The binder covered a partly helical, partly looped surface on a helix-turn-helix domain-containing protein from Streptomycetaceae. Leucines and a phenylalanine gave this patch a nonpolar character, alongside glutamates and a tail rich in proline and glutamine.

Target sequence: MTTAIAPSARVLCTVEAAAELLSLGRSTVYELMAAGELPFVKVGRARRIRRTDVDAFAAQLPPQPV

Starting nanobody: QVKLEESGGGLVQAGRSLRLSCAASEHISSLSKMGWFRQAPGKERESVAVIVLSVGLLSYADSVKGRFTISRDNAKKTLYLQMNSLKPEDTAVYYCAAKSKGAPGWNSWGQGTQVTVSS

Here is the predicted structure of the unmutated complex.
């Protein structure tokens, strides 16, 4: 694992990673994917979400204070 | 492309309430999100409240959470913003906005309605 890309540098996120990044439940992320609000790709049978799509979705919501 | 028209703005005393309405020209089934934004003089426009229409997810700016409520009436093609416990810092032009399904971002905007809160 010493040569693996760091999680913060990965282009593709698991559904669980996307949920953590957005502070949403996994079921909500699945609903967003099904509704077309959060685009995803398939790698084999696994669904993955581009980090840029996670960031774009978050950018469309009101910002929260620190 | 949907057309949006805001109404319900005005001058109110601090602590009072207003309800803004946003009439849409067509059924909101073609939209992915709707929201309310505001712009105070000399400041950048900021997002206030957003609804993700397909899943009903609501998101609010922290400065309005607990005081403002976004809602919709699909039959009337209308988005609402109930603004309670208004403060002078809520003074701004309020805009209704929508994002069409498939669009890269917010692509429909109303003309804005002025809300002025006096102390």

Numbering runs sequentially along each chain rather than following an antibody scheme. Every structure and binding outcome here was computed, not measured.

At the start, the binder's CDR2 lay against target E31, L32, E37, F57, L61 and P62. Binder K33 in CDR1 and K99 in CDR3 reached target Q60, while framework residues met P62, Q64 and P65 in the target's tail. Each round was compared with the reference, the best design up to that point.

## Round 1: S32N

S32N in CDR1 came out behind the starting design in the prediction. The serine had only grazed target E37. The variant could not be placed reliably, so its contacts offered no explanation.

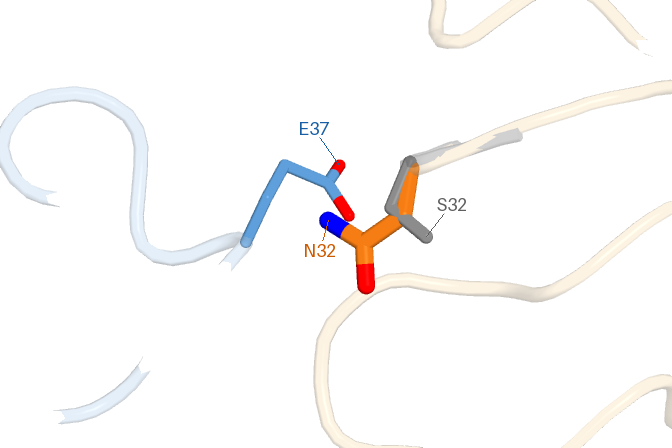
S32N near target E37, overlaid on the reference pose, with the old side chain gray, the new one orange and target residues blue. Here and below, any dashes link polar atoms that lie close in one sampled model; the discussion ignores those that don't recur across predictions.

## Round 2: S54A

S54A in CDR2 was far less likely to bind, by the model. The serine had lightly brushed target A35 and E37, and removing its hydroxyl left the binder's placement uncertain. Such faint contacts did not explain so large a setback.

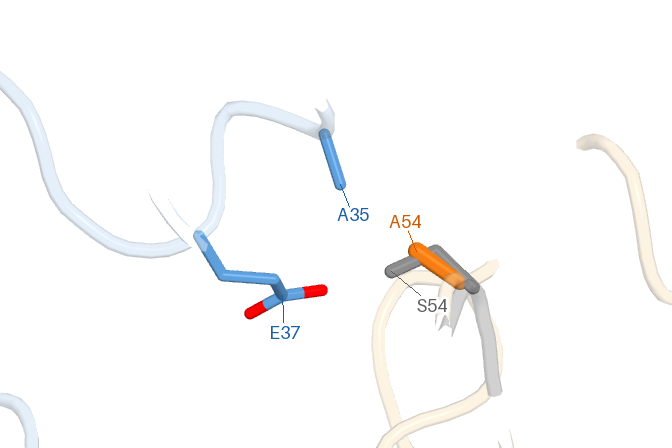
S54A near target A35 and E37, overlaid on the reference pose.

## Round 3: G56D

G56D in CDR2 was predicted to stabilize the complex and entered the reference. Neither glycine nor aspartate touched the target consistently. Aspartate may have restricted the loop's flexibility or acted through its charge, but the contacts showed no cause.

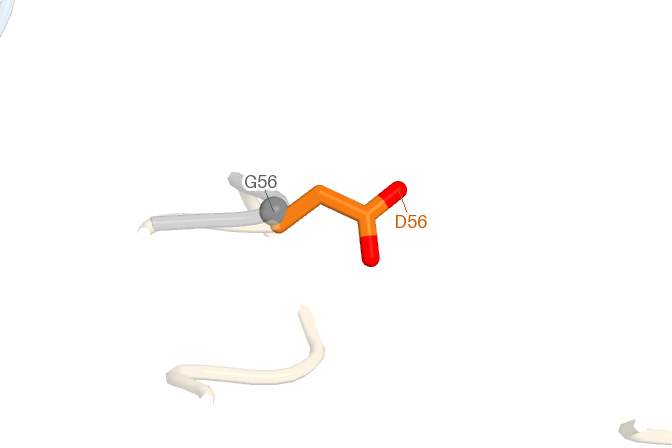
G56D, with no target residue close enough to be drawn.

## Round 4: K101L/A103Y

The CDR3 pair K101L/A103Y fell far behind the G56D reference in the prediction. Neither original residue had a lasting target contact, and the more hydrophobic loop gave no dependable binding arrangement. The effects of the two mutations could not be separated.

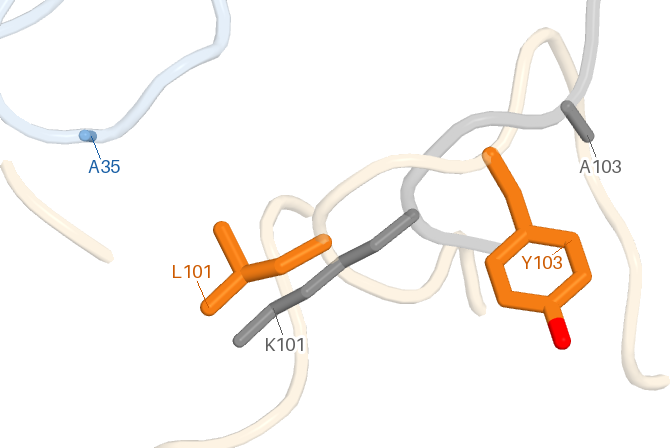
K101L/A103Y with target A35.

## Round 5: K33G

K33G in CDR1 was predicted to destabilize the complex severely. The lysine had formed a salt bridge with target E37, rested against F57 and Q60, and hydrogen-bonded to Q60. Glycine has no side chain to do any of this, which probably explains why the variant could not be positioned with confidence.

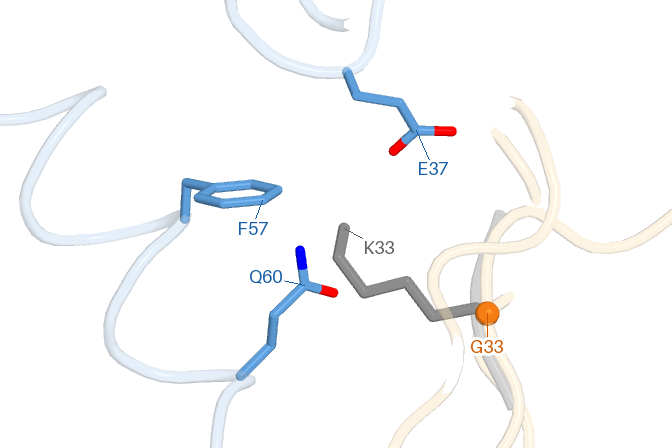
K33G with target E37, F57 and Q60.

## Round 6: V55R

By the model, V55R in CDR2 made binding much less likely. The valine had leaned on target E31. Arginine might seem a natural partner for a glutamate, yet no reliable complex emerged, suggesting that a compact shape mattered more here than opposite charge.

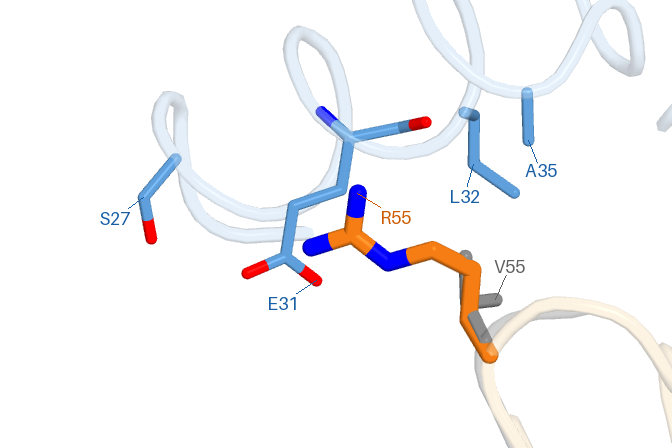
V55R near target S27, E31, L32 and A35, overlaid on the reference pose.

## Round 7: K33M

K33M came out ahead in the prediction and joined G56D in the reference. Methionine gave up the lysine's salt bridge to target E37 and hydrogen bond to Q60, but stayed against F57 and Q60. Binder W106 also gained a hydrogen bond to target Q60. Taken with K33G, this suggested that the position needed a long, largely nonpolar side chain more than a charge.

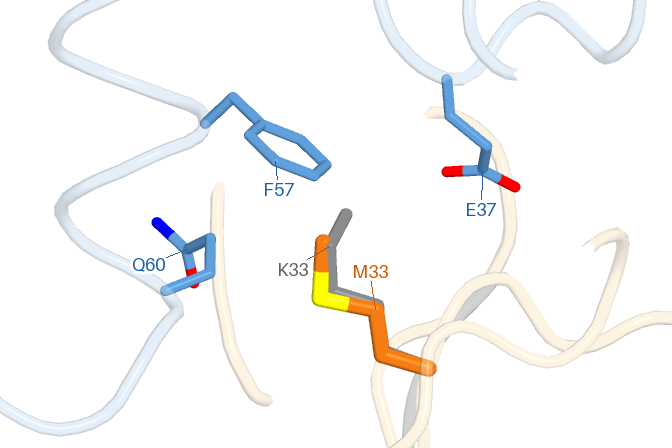
K33M with target E37, F57 and Q60.

## Round 8: V55K

V55K trailed the K33M/G56D reference by a wide margin in the prediction. The valine had touched target E31 and L32, whereas the lysine variant had no trustworthy placement. As with arginine, a long, charged side chain seemed a poor substitute for a small nonpolar one beside a leucine.

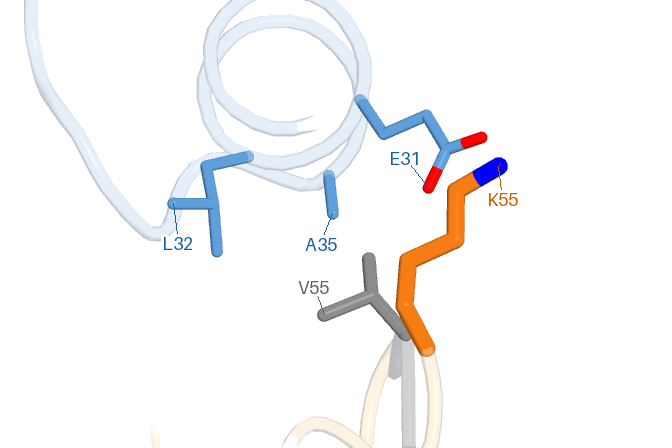
V55K near target E31, L32 and A35, overlaid on the reference pose.

## Round 9: V50F

With V50F in CDR2, the design was far less likely to bind, by the model. The valine had sat against target P62, and the variant's position was unresolved. Both side chains are hydrophobic, so the ring's bulk was the likelier problem.

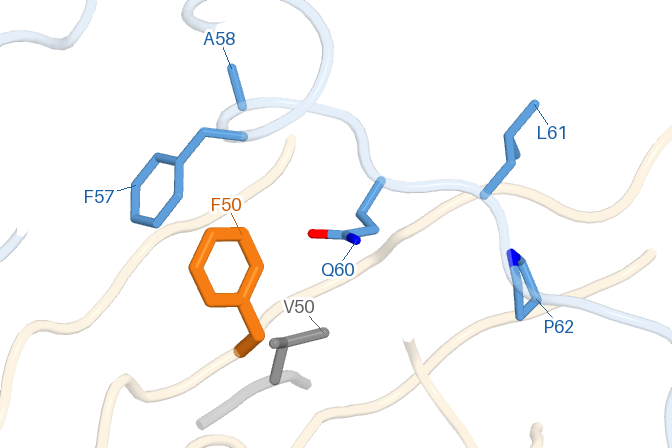
V50F with target F57, A58, Q60, L61 and P62.

## Round 10: S32R

S32R was predicted to destabilize the complex. The serine by now hydrogen-bonded to target E37, and arginine instead lay against that glutamate and formed a salt bridge. Binder S54 and K99 gained hydrogen bonds to target E37 and Q60, respectively, while binder W106 lost its bond to Q60. The new polar contacts may not have repaid that loss.

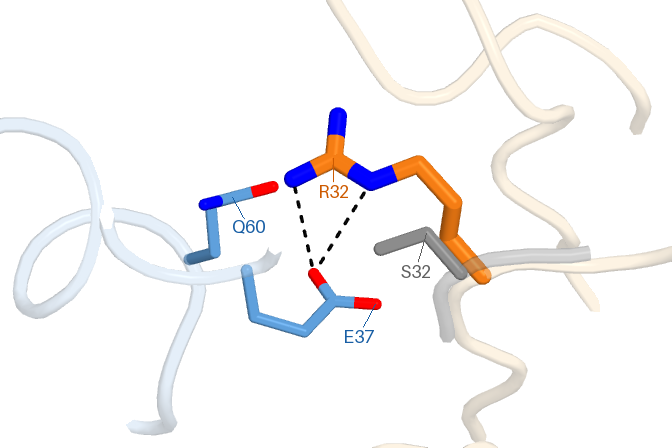
S32R with target E37 and Q60.

## Round 11: L57Y

The prediction put L57Y in CDR2 behind the reference. Leucine and tyrosine both rested on target L24, so the contacts left the difference unexplained. The smaller aliphatic side chain may simply have fitted better.

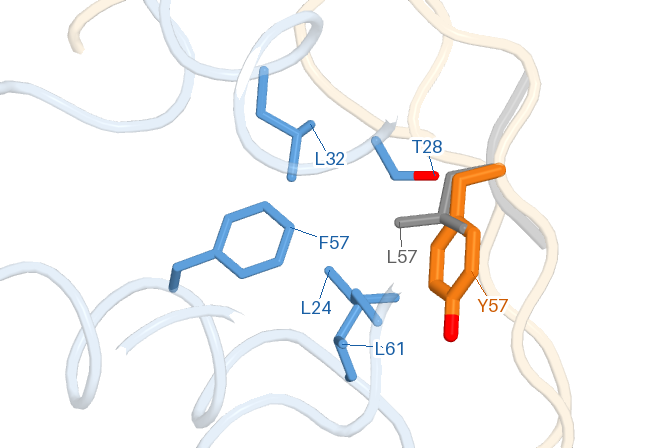
L57Y with target L24, T28, L32, F57 and L61.

## Round 12: V50Y

A large destabilization was predicted for V50Y. The valine's contact with target P62 again gave way to an uncertain complex. Tyrosine and phenylalanine fared alike, supporting the inference that this site had little room for an aromatic ring.

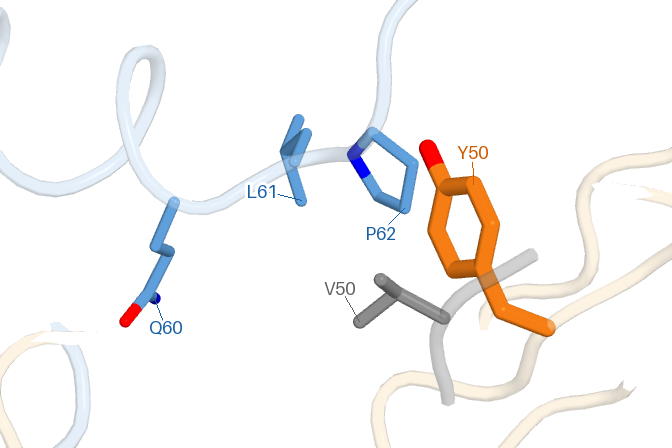
V50Y with target Q60, L61 and P62.

## Round 13: S59D

S59D in CDR2 came out far behind in the prediction. Serine had contacted target L61, whereas aspartate met P62. Binder W106 settled against target Q60, but the backbone of binder Y60 lost its hydrogen bond to target Q64. A charge beside these nonpolar residues may have disturbed the fit along the tail.

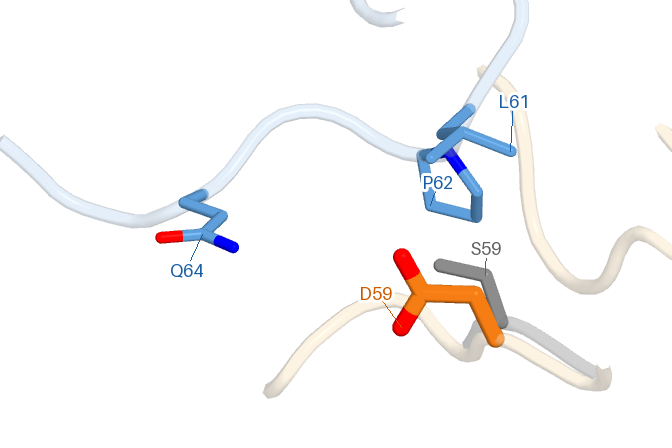
S59D with target L61, P62 and Q64.

## Round 14: W106Q

W106Q in CDR3 left the design much less likely to bind, by the model. Tryptophan had hydrogen-bonded to target Q60. Glutamine can also donate a hydrogen bond, but the variant found no convincing placement, hinting that the aromatic ring mattered too.

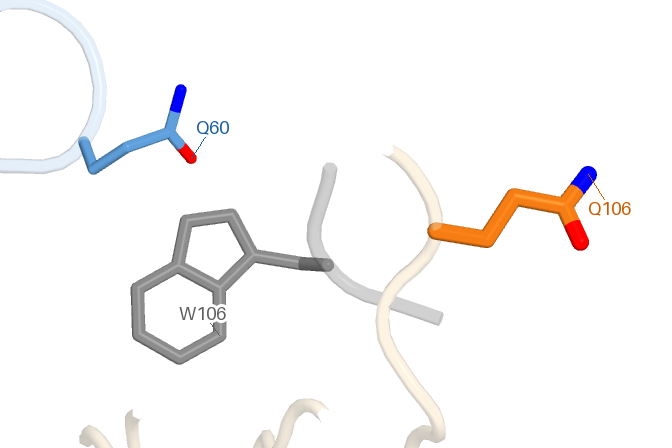
W106Q near target Q60, overlaid on the reference pose.

## Round 15: V55R/K99Y

Together, V55R/K99Y were predicted to destabilize the complex greatly. Binder V55 had lain against target E31 and L32, and binder K99 against target Q60, while the variant could not be reliably placed. V55R had already fared badly alone on an earlier reference and may have sufficed, leaving the effect of K99Y unknown.

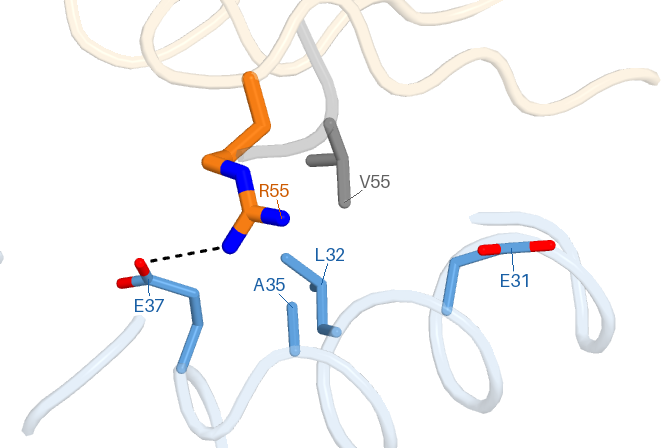
V55R with target E31, L32, A35 and E37.

## Round 16: S54A/W106Y

S54A/W106Y came out ahead in the prediction, and both mutations were kept. Where tryptophan had hydrogen-bonded to target Q60, tyrosine bonded to its backbone and also pressed against the residue. Binder A54 still skimmed target A35 but no longer E37. Binder L57 gained contact with target T28, while binder V55 lost target L32.

Tyrosine's fit was a plausible cause, since S54A alone had fallen far behind. However, that test used a different reference and W106Y was never tried alone, so the credit belonged to the pair.

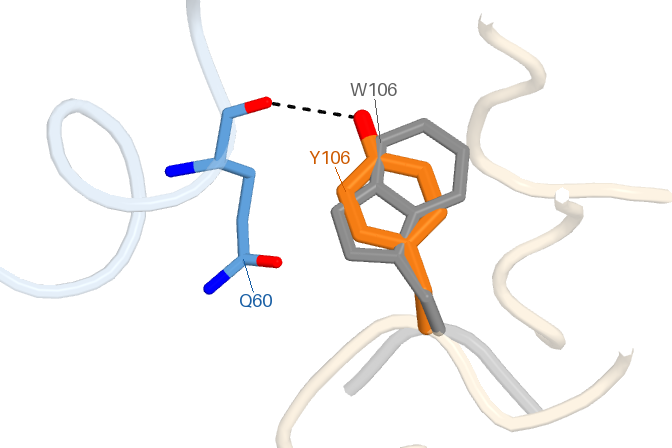
W106Y with target Q60.

## The resulting design

The best design carried K33M/S54A/G56D/W106Y. It finished far ahead of the start in the prediction, with moderate confidence in its modelled interface.

Final sequence: QVKLEESGGGLVQAGRSLRLSCAASEHISSLSMMGWFRQAPGKERESVAVIVLAVDLLSYADSVKGRFTISRDNAKKTLYLQMNSLKPEDTAVYYCAAKSKGAPGYNSWGQGTQVTVSS

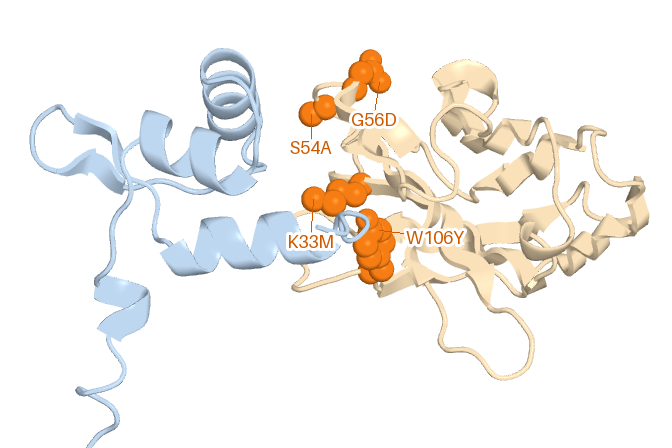
The whole final complex, with the target pale blue, the binder pale orange and the side chains that differ from the start as orange spheres.

## What the predictions favored

The predictions favored a close nonpolar fit over target F57, L61 and P62, supplied by binder M33, V50 and V52. Position 33 did best with a long, uncharged side chain, and position 50 with a compact one. Binder V55 beside target E31, and binder L57 against target L24 and T28, were also preferred to their larger replacements.

At target Q60, the model favored an aromatic hydrogen-bond donor at binder position 106, with tyrosine doing best in the company of A54. Serine was preferred at binder positions 32 and 59, and aspartate over glycine at 56 despite having no steady contact. The binder's framework held the target's tail, including hydrogen bonds from Y60 and K65 to target Q64, though these residues were never varied.

On the binder, the predictions argued against aromatic rings at 50, tyrosine at 57, long positive side chains at 55, aspartate at 59, larger polar residues at 32, glycine at 33, glutamine at 106 and the K101L/A103Y pair. Near the target's glutamates, they appeared to favor a well-fitting shape over added positive charge.